# Tuning a nanobody against a CopG family regulator

The starting design was a 125-residue nanobody (VHH) directed at a bacterial CopG family transcriptional regulator. All structures and changes in binding described here came from computation, not experiment.

Target sequence: MGERKFKQSDYMSLQLMEIESFRMALSHQSEENVSFQDAVVLWIAQGYADEFRTQYMKNKGEAEPATA

Starting nanobody: QVQLVESGGGSVQAGGSLRLSCAASGSTFYIVSMGWFRQAPGKEREGVAALRKASGITYYADSVKGRFTVSLDNAKNTVYLQMNSLKPEDTALYYCAASQSPYRGLLDPSNWSYWGQGTQVTVSA

Backbone model:
Amino acid sequence: MGERKFKQSDYMSLQLMEIESFRMALSHQSEENVSFQDAVVLWIAQGYADEFRTQYMKNKGEAEPATA
Amino acid sequence: QVQLVESGGGSVQAGGSLRLSCAASGSTFYIVSMGWFRQAPGKEREGVAALRKASGITYYADSVKGRFTVSLDNAKNTVYLQMNSLKPEDTALYYCAASQSPYRGLLDPSNWSYWGQGTQVTVSA
């Protein structure tokens, strides 16, 4: 089973990876370089931060044993 | 532009296990999520399990939580569905899906762009 307890740093690093993926998609669509700060603002405005938090907490709560 | 090929379906008795595989090929650089959906005869297609490629965050339908596990081999662009403790109610055509954008509702079929042809899973009592 391995270590399943995630710390605050894991939460931050995983969300930053998702925001960078989002930034790359935005930059591709707009044909301009979207800054990371602008991507963060849009991520929050689109409700993706709330979605990520909700699902991250579900995954943490379900890692050992599964469903709650 | 993205091709998805499922494999691993078949027939099994209740309580058994199967592992589905789905290999993605083509223009996969911008795929940000992959997942599994299923459709039983006379029913609407429904989300089973999905994951986000960047973070590994997973989503499961309540009916399969604790029994099914979705996973990804990034090097092969291959998503798997390990199905344990199978029930007759799991009988369906299982589809692999992929999408190029972040979104909410990862178990909602309308949010997905690319689809495989499906692989049949049949669970007998």
């Amino acid at each position: 089973m391995g270590e399943r307890k995630f710390k605050q740093s894991d939460y931050m690093s995983l969300q930053l990876m998702e925001i960078e993926s989002f930034r790359m998609a935005l930059s591709h669509q707009s044909e301009e370089n979207v800054s990371f700060q602008d991507a963060v603002v849009l991520w929050i405005a689109q409700g993706y931060a709330d979605e990520f938090r909700t699902q991250y907490m579900k995954n943490k709560g379900e890692a050992e044993p599964a469903t709650a | 532009q993205v091709q998805l090929v499922e494999s691993g379906g078949g027939s099994v008795q209740a309580g058994g296990s199967l592992r589905l595989s789905c290999a993605a090929s083509g223009s996969t650089f911008y795929i940000v999520s992959m997942g599994w959906f299923r459709q039983a005869p006379g029913k609407e297609r429904e989300g089973v399990a999905a994951l986000r490629k960047a973070s590994g965050i997973t989503y499961y339908a309540d009916s399969v939580k604790g029994r099914f596990t979705v996973s990804l081999d990034n090097a092969k662009n291959t998503v798997y569905l390990q199905m344990n403790s199978l029930k007759p109610e799991d009988t369906a055509l299982y589809y692999c899906a992929a999408s190029q954008s972040p979104y909410r509702g990862l178990l909602d079929p309308s949010n997905w762009s690319y689809w495989g042809q499906g692989t049949q899973v049949t669970v007998s009592a």

Residues are numbered sequentially along each chain, not by an antibody scheme.

The nanobody sat on a largely helical surface. In CDR1, F29 and Y30 rested on target M24 and H28. In CDR2, R52, A54 and S55 surrounded target E18, while I57, T58 and Y59 lay along the target helix bearing F52, Q55, Y56 and N59. Framework K65 paired with target E62, and CDR3 R104 reached target Q46, Y48 and E51.

Each new design was built from, and compared with, the best so far, called the working design.

## I57L/Y103R

In the nanobody, I57 packed against target F52, Q55 and Y56, while Y103 only grazed Y48. With both mutations introduced, the predicted verdict was improved binding, and this became the working design.

L57 extended its packing to target N59, and R103 made a backbone hydrogen bond to Y48. Nanobody R52, S101 and P102 also gained contacts with target E51, Q29 and A25, respectively. The loops may have settled more closely, though neither mutation could be credited alone.

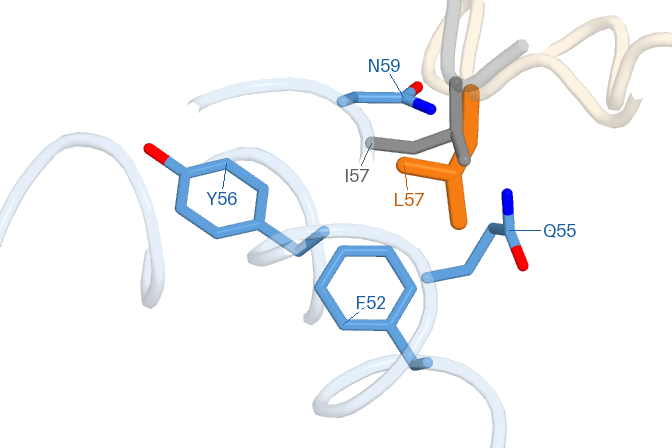
I57L beside target F52, Q55, Y56 and N59, with the old side chain gray, the new one orange and target residues blue. The close-ups each come from a single predicted structure, whose polar contacts are dashed; the description keeps to bonds found in a majority of the models.

## Y30M/Y59I

Y30 lay against target H28; Y59 hydrogen-bonded to E51 and packed on E51 and Q55. The variant was predicted to be a far weaker binder than the working design.

It could not be placed reliably on the target. Isoleucine lacks tyrosine's reach and hydroxyl, so losing the E51 bond was a plausible cause, although Y30M may have contributed.

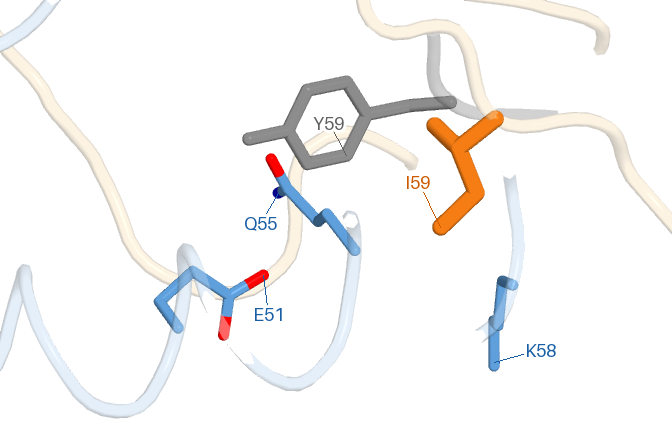
Y59I near target E51, Q55 and K58.

## R104Y

R104 hydrogen-bonded to the backbone of target Q46 and packed along G47, Y48 and E51. Carrying tyrosine there, the nanobody was severely impaired in modelled binding.

Y104 still touched Y48 and E51 but lost the Q46 bond, and nanobody R52 and Y59 lost their polar links to E51. A flexible, positive side chain probably suited this spot, between a backbone carbonyl and an acid, better than a rigid ring.

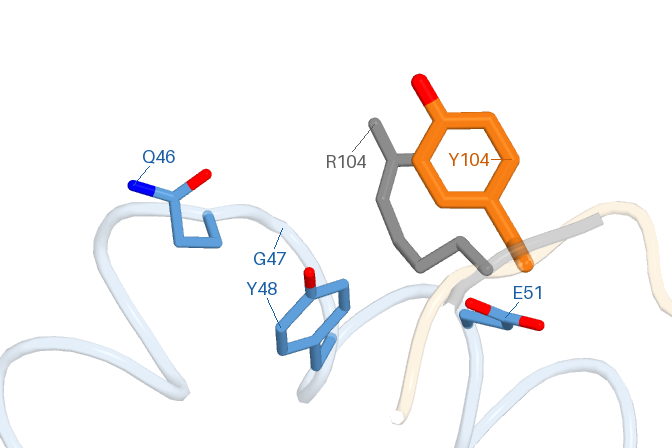
R104Y with target Q46, G47, Y48 and E51.

## T58V/P102A

T58 bonded through its backbone to target Q55 and N59, and through its hydroxyl to N59. P102 packed on F22 and A25 and made a backbone bond to Y48. With this pair introduced, the computed verdict was essentially no change, so the working design stood.

V58 kept the backbone bonds, suggesting the hydroxyl was dispensable. A102 made no lasting contact, but neighboring R103 reached target S21 and F22, perhaps compensating.

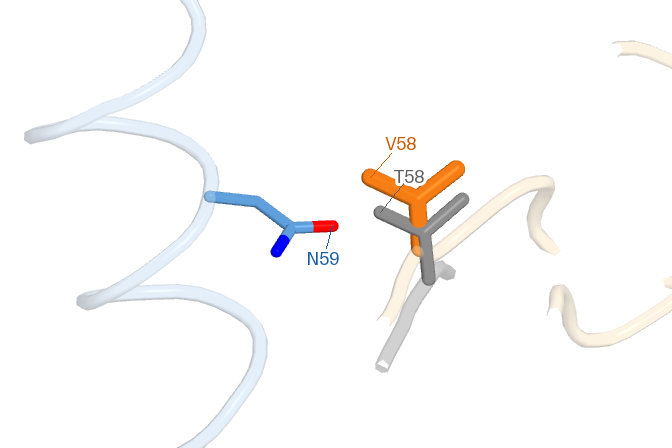
T58V next to target N59.

## Y30H/R104G

Y30 touched target H28, and R104 spanned Q46 to Y48 and E51. This variant was expected to bind much more weakly than the working design.

The nanobody shifted: H30 moved onto target A25, G104 made only a backbone bond to E51, and L57 and T58 lost contacts with Q55. Removing the long side chain at 104 may have cost an anchor, though its effect was not isolated.

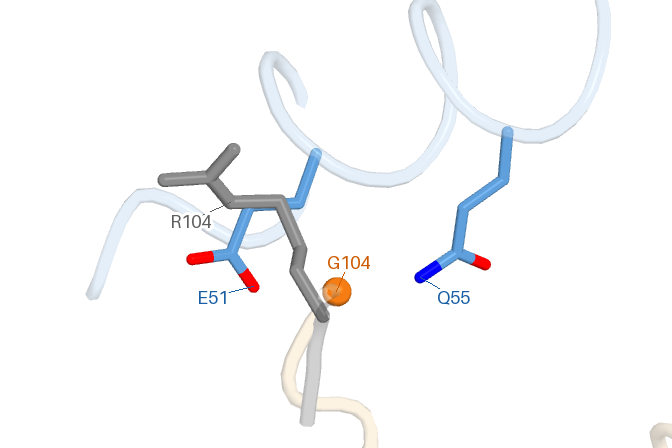
R104G near target E51 and Q55, with the earlier nanobody overlaid on the variant's pose.

## S55L/R103Y

S55 packed on target L14 and E18, bonding to E18 through both backbone and side chain. R103 had a backbone bond to Y48. Carrying both mutations, the nanobody was greatly impaired in predicted binding.

No dependable pose emerged. Leucine probably crowded E18 while removing its hydroxyl partner, but restoring the original tyrosine at 103 could also have hurt.

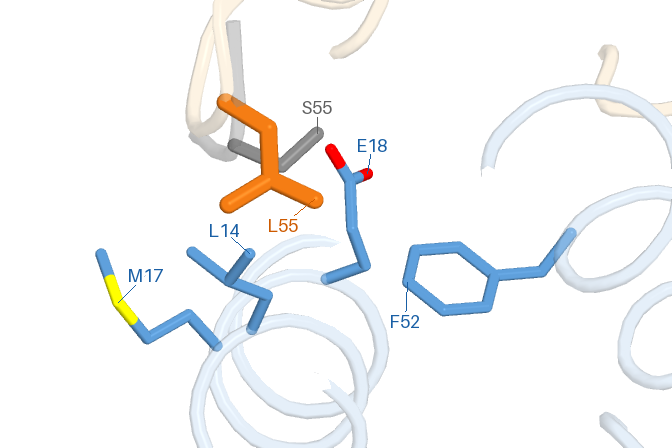
S55L among target L14, M17, E18 and F52.

## P102Q

P102 rested on target F22 and A25, its backbone bonded to Y48. With glutamine introduced, the modelled verdict was a large impairment.

Q102 hydrogen-bonded to target E18, packed on F22 and Y48 and kept the backbone bond, while R103 lost its own bond to Y48. These contacts did not readily explain so large a drop; partly burying a flexible amide may have been costly.

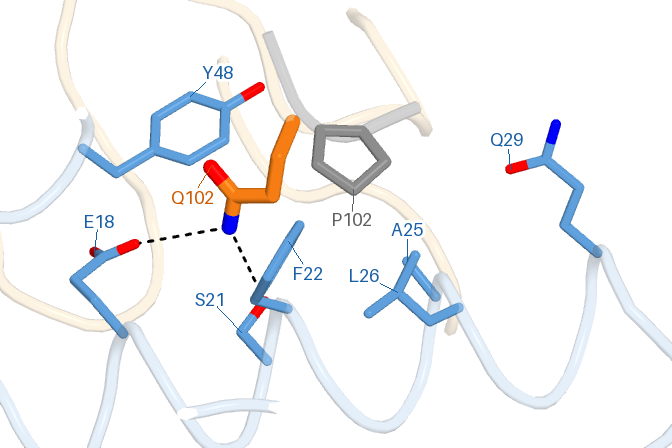
P102Q amid target E18, S21, F22, A25 and Y48.

## A54L/S101N

A54 sat against target E18, and S101 hydrogen-bonded to Q29. The variant was computed to be a much weaker binder than the working design.

Its placement was uncertain, leaving no contacts to interpret. Both side chains grew, and leucine may not have fitted so close to the target helix.

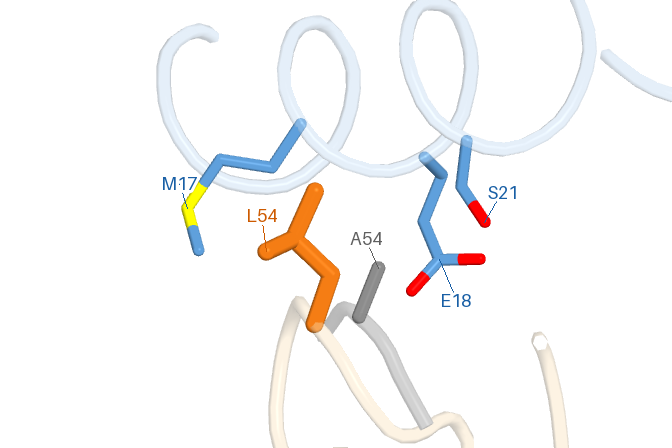
A54L facing target M17, E18 and S21.

## P102Y

Proline at 102 covered target F22 and A25 and made a backbone bond to Y48. Carrying tyrosine instead, the nanobody was improved in predicted binding and became the working design.

Y102 kept that bond, packed against target E18, S21, F22, A25, W43 and Y48, and hydrogen-bonded to E18 and S21. Its ring apparently filled an aromatic-lined pocket as proline, alanine and glutamine could not, while its hydroxyl found polar partners.

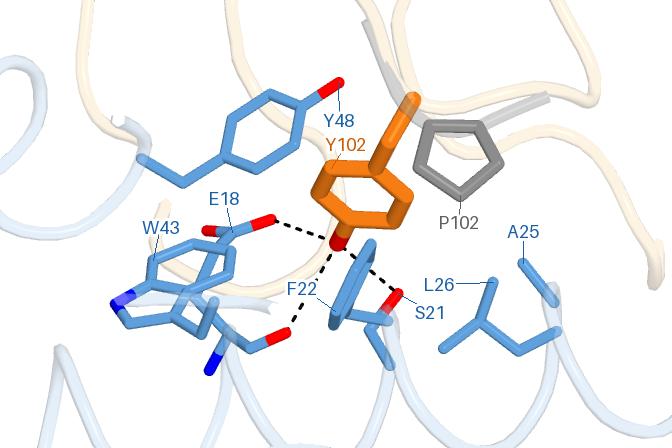
P102Y with target E18, S21, F22, A25, W43 and Y48.

## Y102S/R104M

Y102 occupied that pocket, and R104 bonded to the backbone of target Q46. With these mutations introduced, the predicted verdict was a heavy loss of binding.

The pose moved. S102 touched only target Y48, M104 lay against W43, E51 and F52, and nanobody R52 and Y59 lost their bonds to E51. Losing the ring and the positive charge probably both mattered.

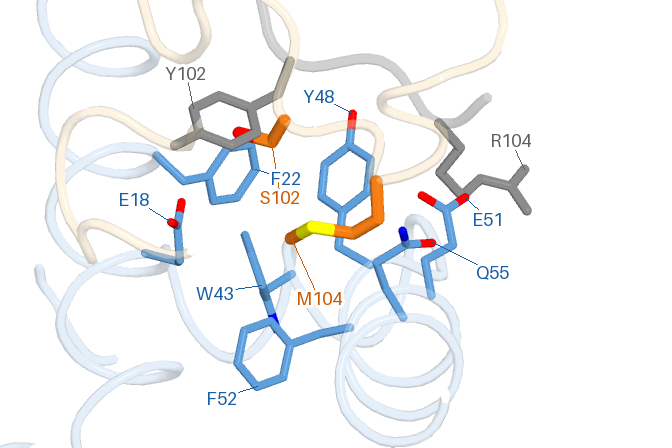
Y102S/R104M with target E18, F22, W43, Y48, E51 and F52.

## Y30G

Y30 packed against target H28. The glycine variant was predicted to bind about as well as the working design, which was retained.

G30 had no stable contact, so the H28 packing evidently added little. This suggested that the earlier losses involving position 30 arose mainly at 59 and 104.

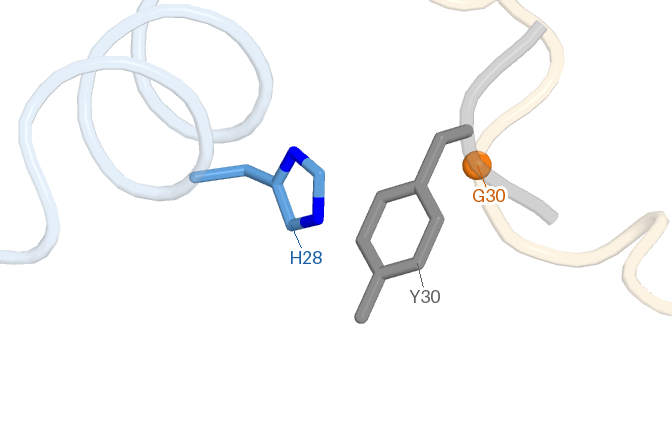
Y30G opposite target H28.

## F29W/Y30Q

F29 and Y30 lay on target M24 and H28. Carrying both substitutions, the nanobody was roughly unchanged in computed binding, and they were not kept.

W29 made no persistent contact and Q30 merely brushed H28, again suggesting that CDR1 was peripheral.

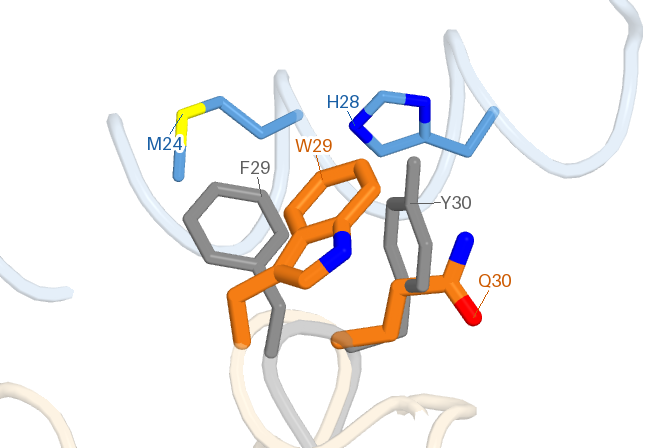
F29W/Y30Q near target M24 and H28.

## A54K/S55L/Y102S

All three original residues contacted target E18, with S55 also touching L14 and Y102 filling its pocket. With the three mutations introduced, the expected verdict was severe impairment.

No reliable pose was found. Lysine might in principle pair with E18, but enlarging two snug residues while emptying the pocket probably outweighed any attraction. Their separate effects remained unknown.

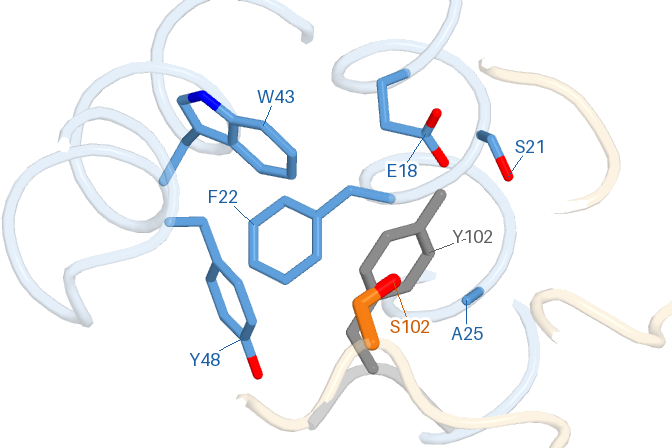
Y102S among target E18, S21, F22, A25, W43 and Y48, with the variant overlaid on the earlier pose.

## Q100V/G105R

Q100 scarcely reached target A25, and G105 scarcely reached E51. The variant was modelled as about equal to the working design in binding and was set aside.

Both new residues remained just as marginal. R105 formed no salt bridge with E51, illustrating that a nearby opposite charge need not become a partner.

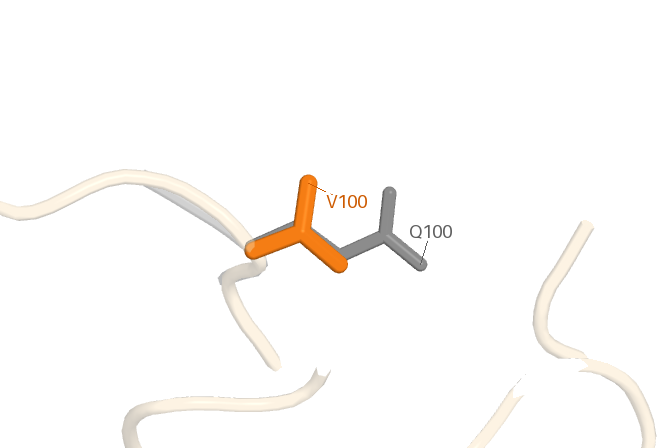
Q100V, with no target residue close enough to draw.

## T58H/R104K/D108R

T58 bonded to target Q55 and N59, R104 bonded to the Q46 backbone, and D108 had no consistent contact. Carrying these mutations, the nanobody was improved in predicted binding and became the working design.

H58 kept the backbone bonds, hydrogen-bonded to target N59 and E62, and packed on E3, F6 and N59. Nanobody S55 and T69 also reached target R4 and E3. K104 preserved the charge and Q46 bond, while R108 made no steady contact. Engaging the target's N-terminal segment was a plausible source of the gain, but no mutation was tested separately.

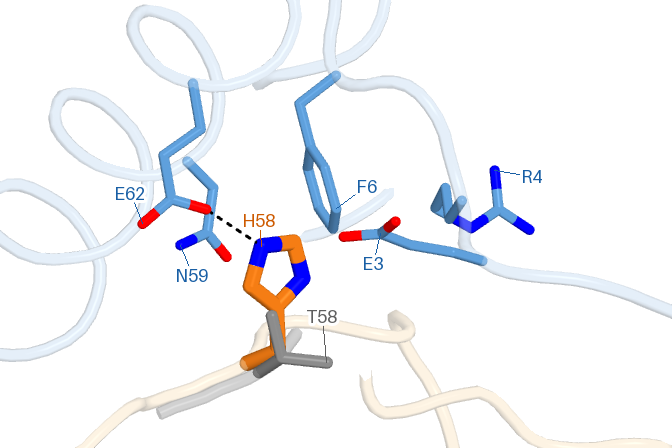
T58H with target E3, R4, F6, N59 and E62.

## S101Y

S101 now only skimmed target Q29. With tyrosine introduced, the predicted verdict was little change, and the working design stayed.

Y101 packed on Q29, but neighboring Y102 lost hydrogen bonds to target S21 and the E18 backbone. The gain and losses may have cancelled.

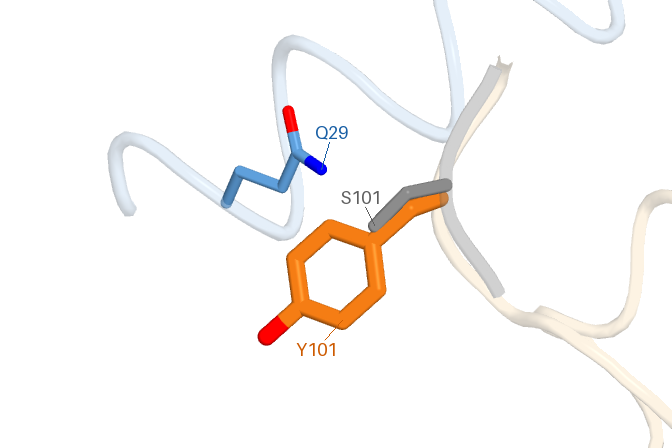
S101Y beside target Q29.

## The resulting nanobody

The best design carried I57L/T58H/P102Y/Y103R/R104K/D108R. It was predicted to bind far better than the start, with a confidently modelled interface.

Final sequence: QVQLVESGGGSVQAGGSLRLSCAASGSTFYIVSMGWFRQAPGKEREGVAALRKASGLHYYADSVKGRFTVSLDNAKNTVYLQMNSLKPEDTALYYCAASQSYRKGLLRPSNWSYWGQGTQVTVSA

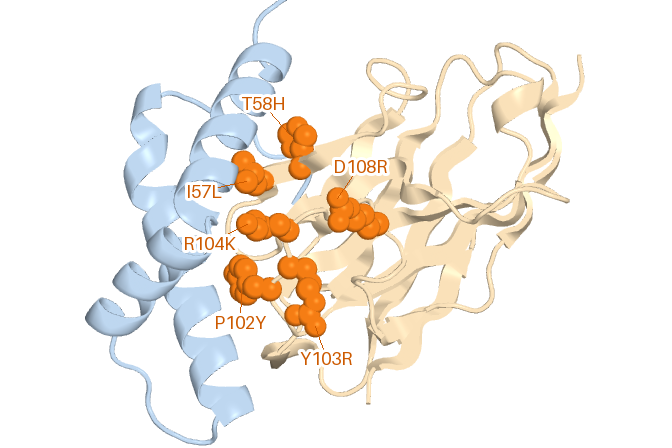
The final complex, with the target pale blue, the nanobody pale orange and side chains differing from the start as orange spheres.

## What this target wants

The predictions favored an interface carried by CDR2 and CDR3. The clearest preference was tyrosine at nanobody position 102, packing among target F22, W43 and Y48 and hydrogen-bonding to E18 and S21. Position 104 favored a long, positive side chain reaching the backbone of target Q46.

Evidence from combined mutations also favored small residues at 54 and 55 beside target E18, leucine at 57 against F52 and Y56, histidine at 58 near N59 and the N-terminus, tyrosine at 59 for E51, and arginine at 103. Nanobody positions 29, 30, 100 and 105 appeared tolerant, as did 101 for tyrosine, but offered no gain.

The predictions argued against bulk at 54 and 55, glutamine or serine at 102, uncharged residues at 104, and disrupting the polar contacts around target E51.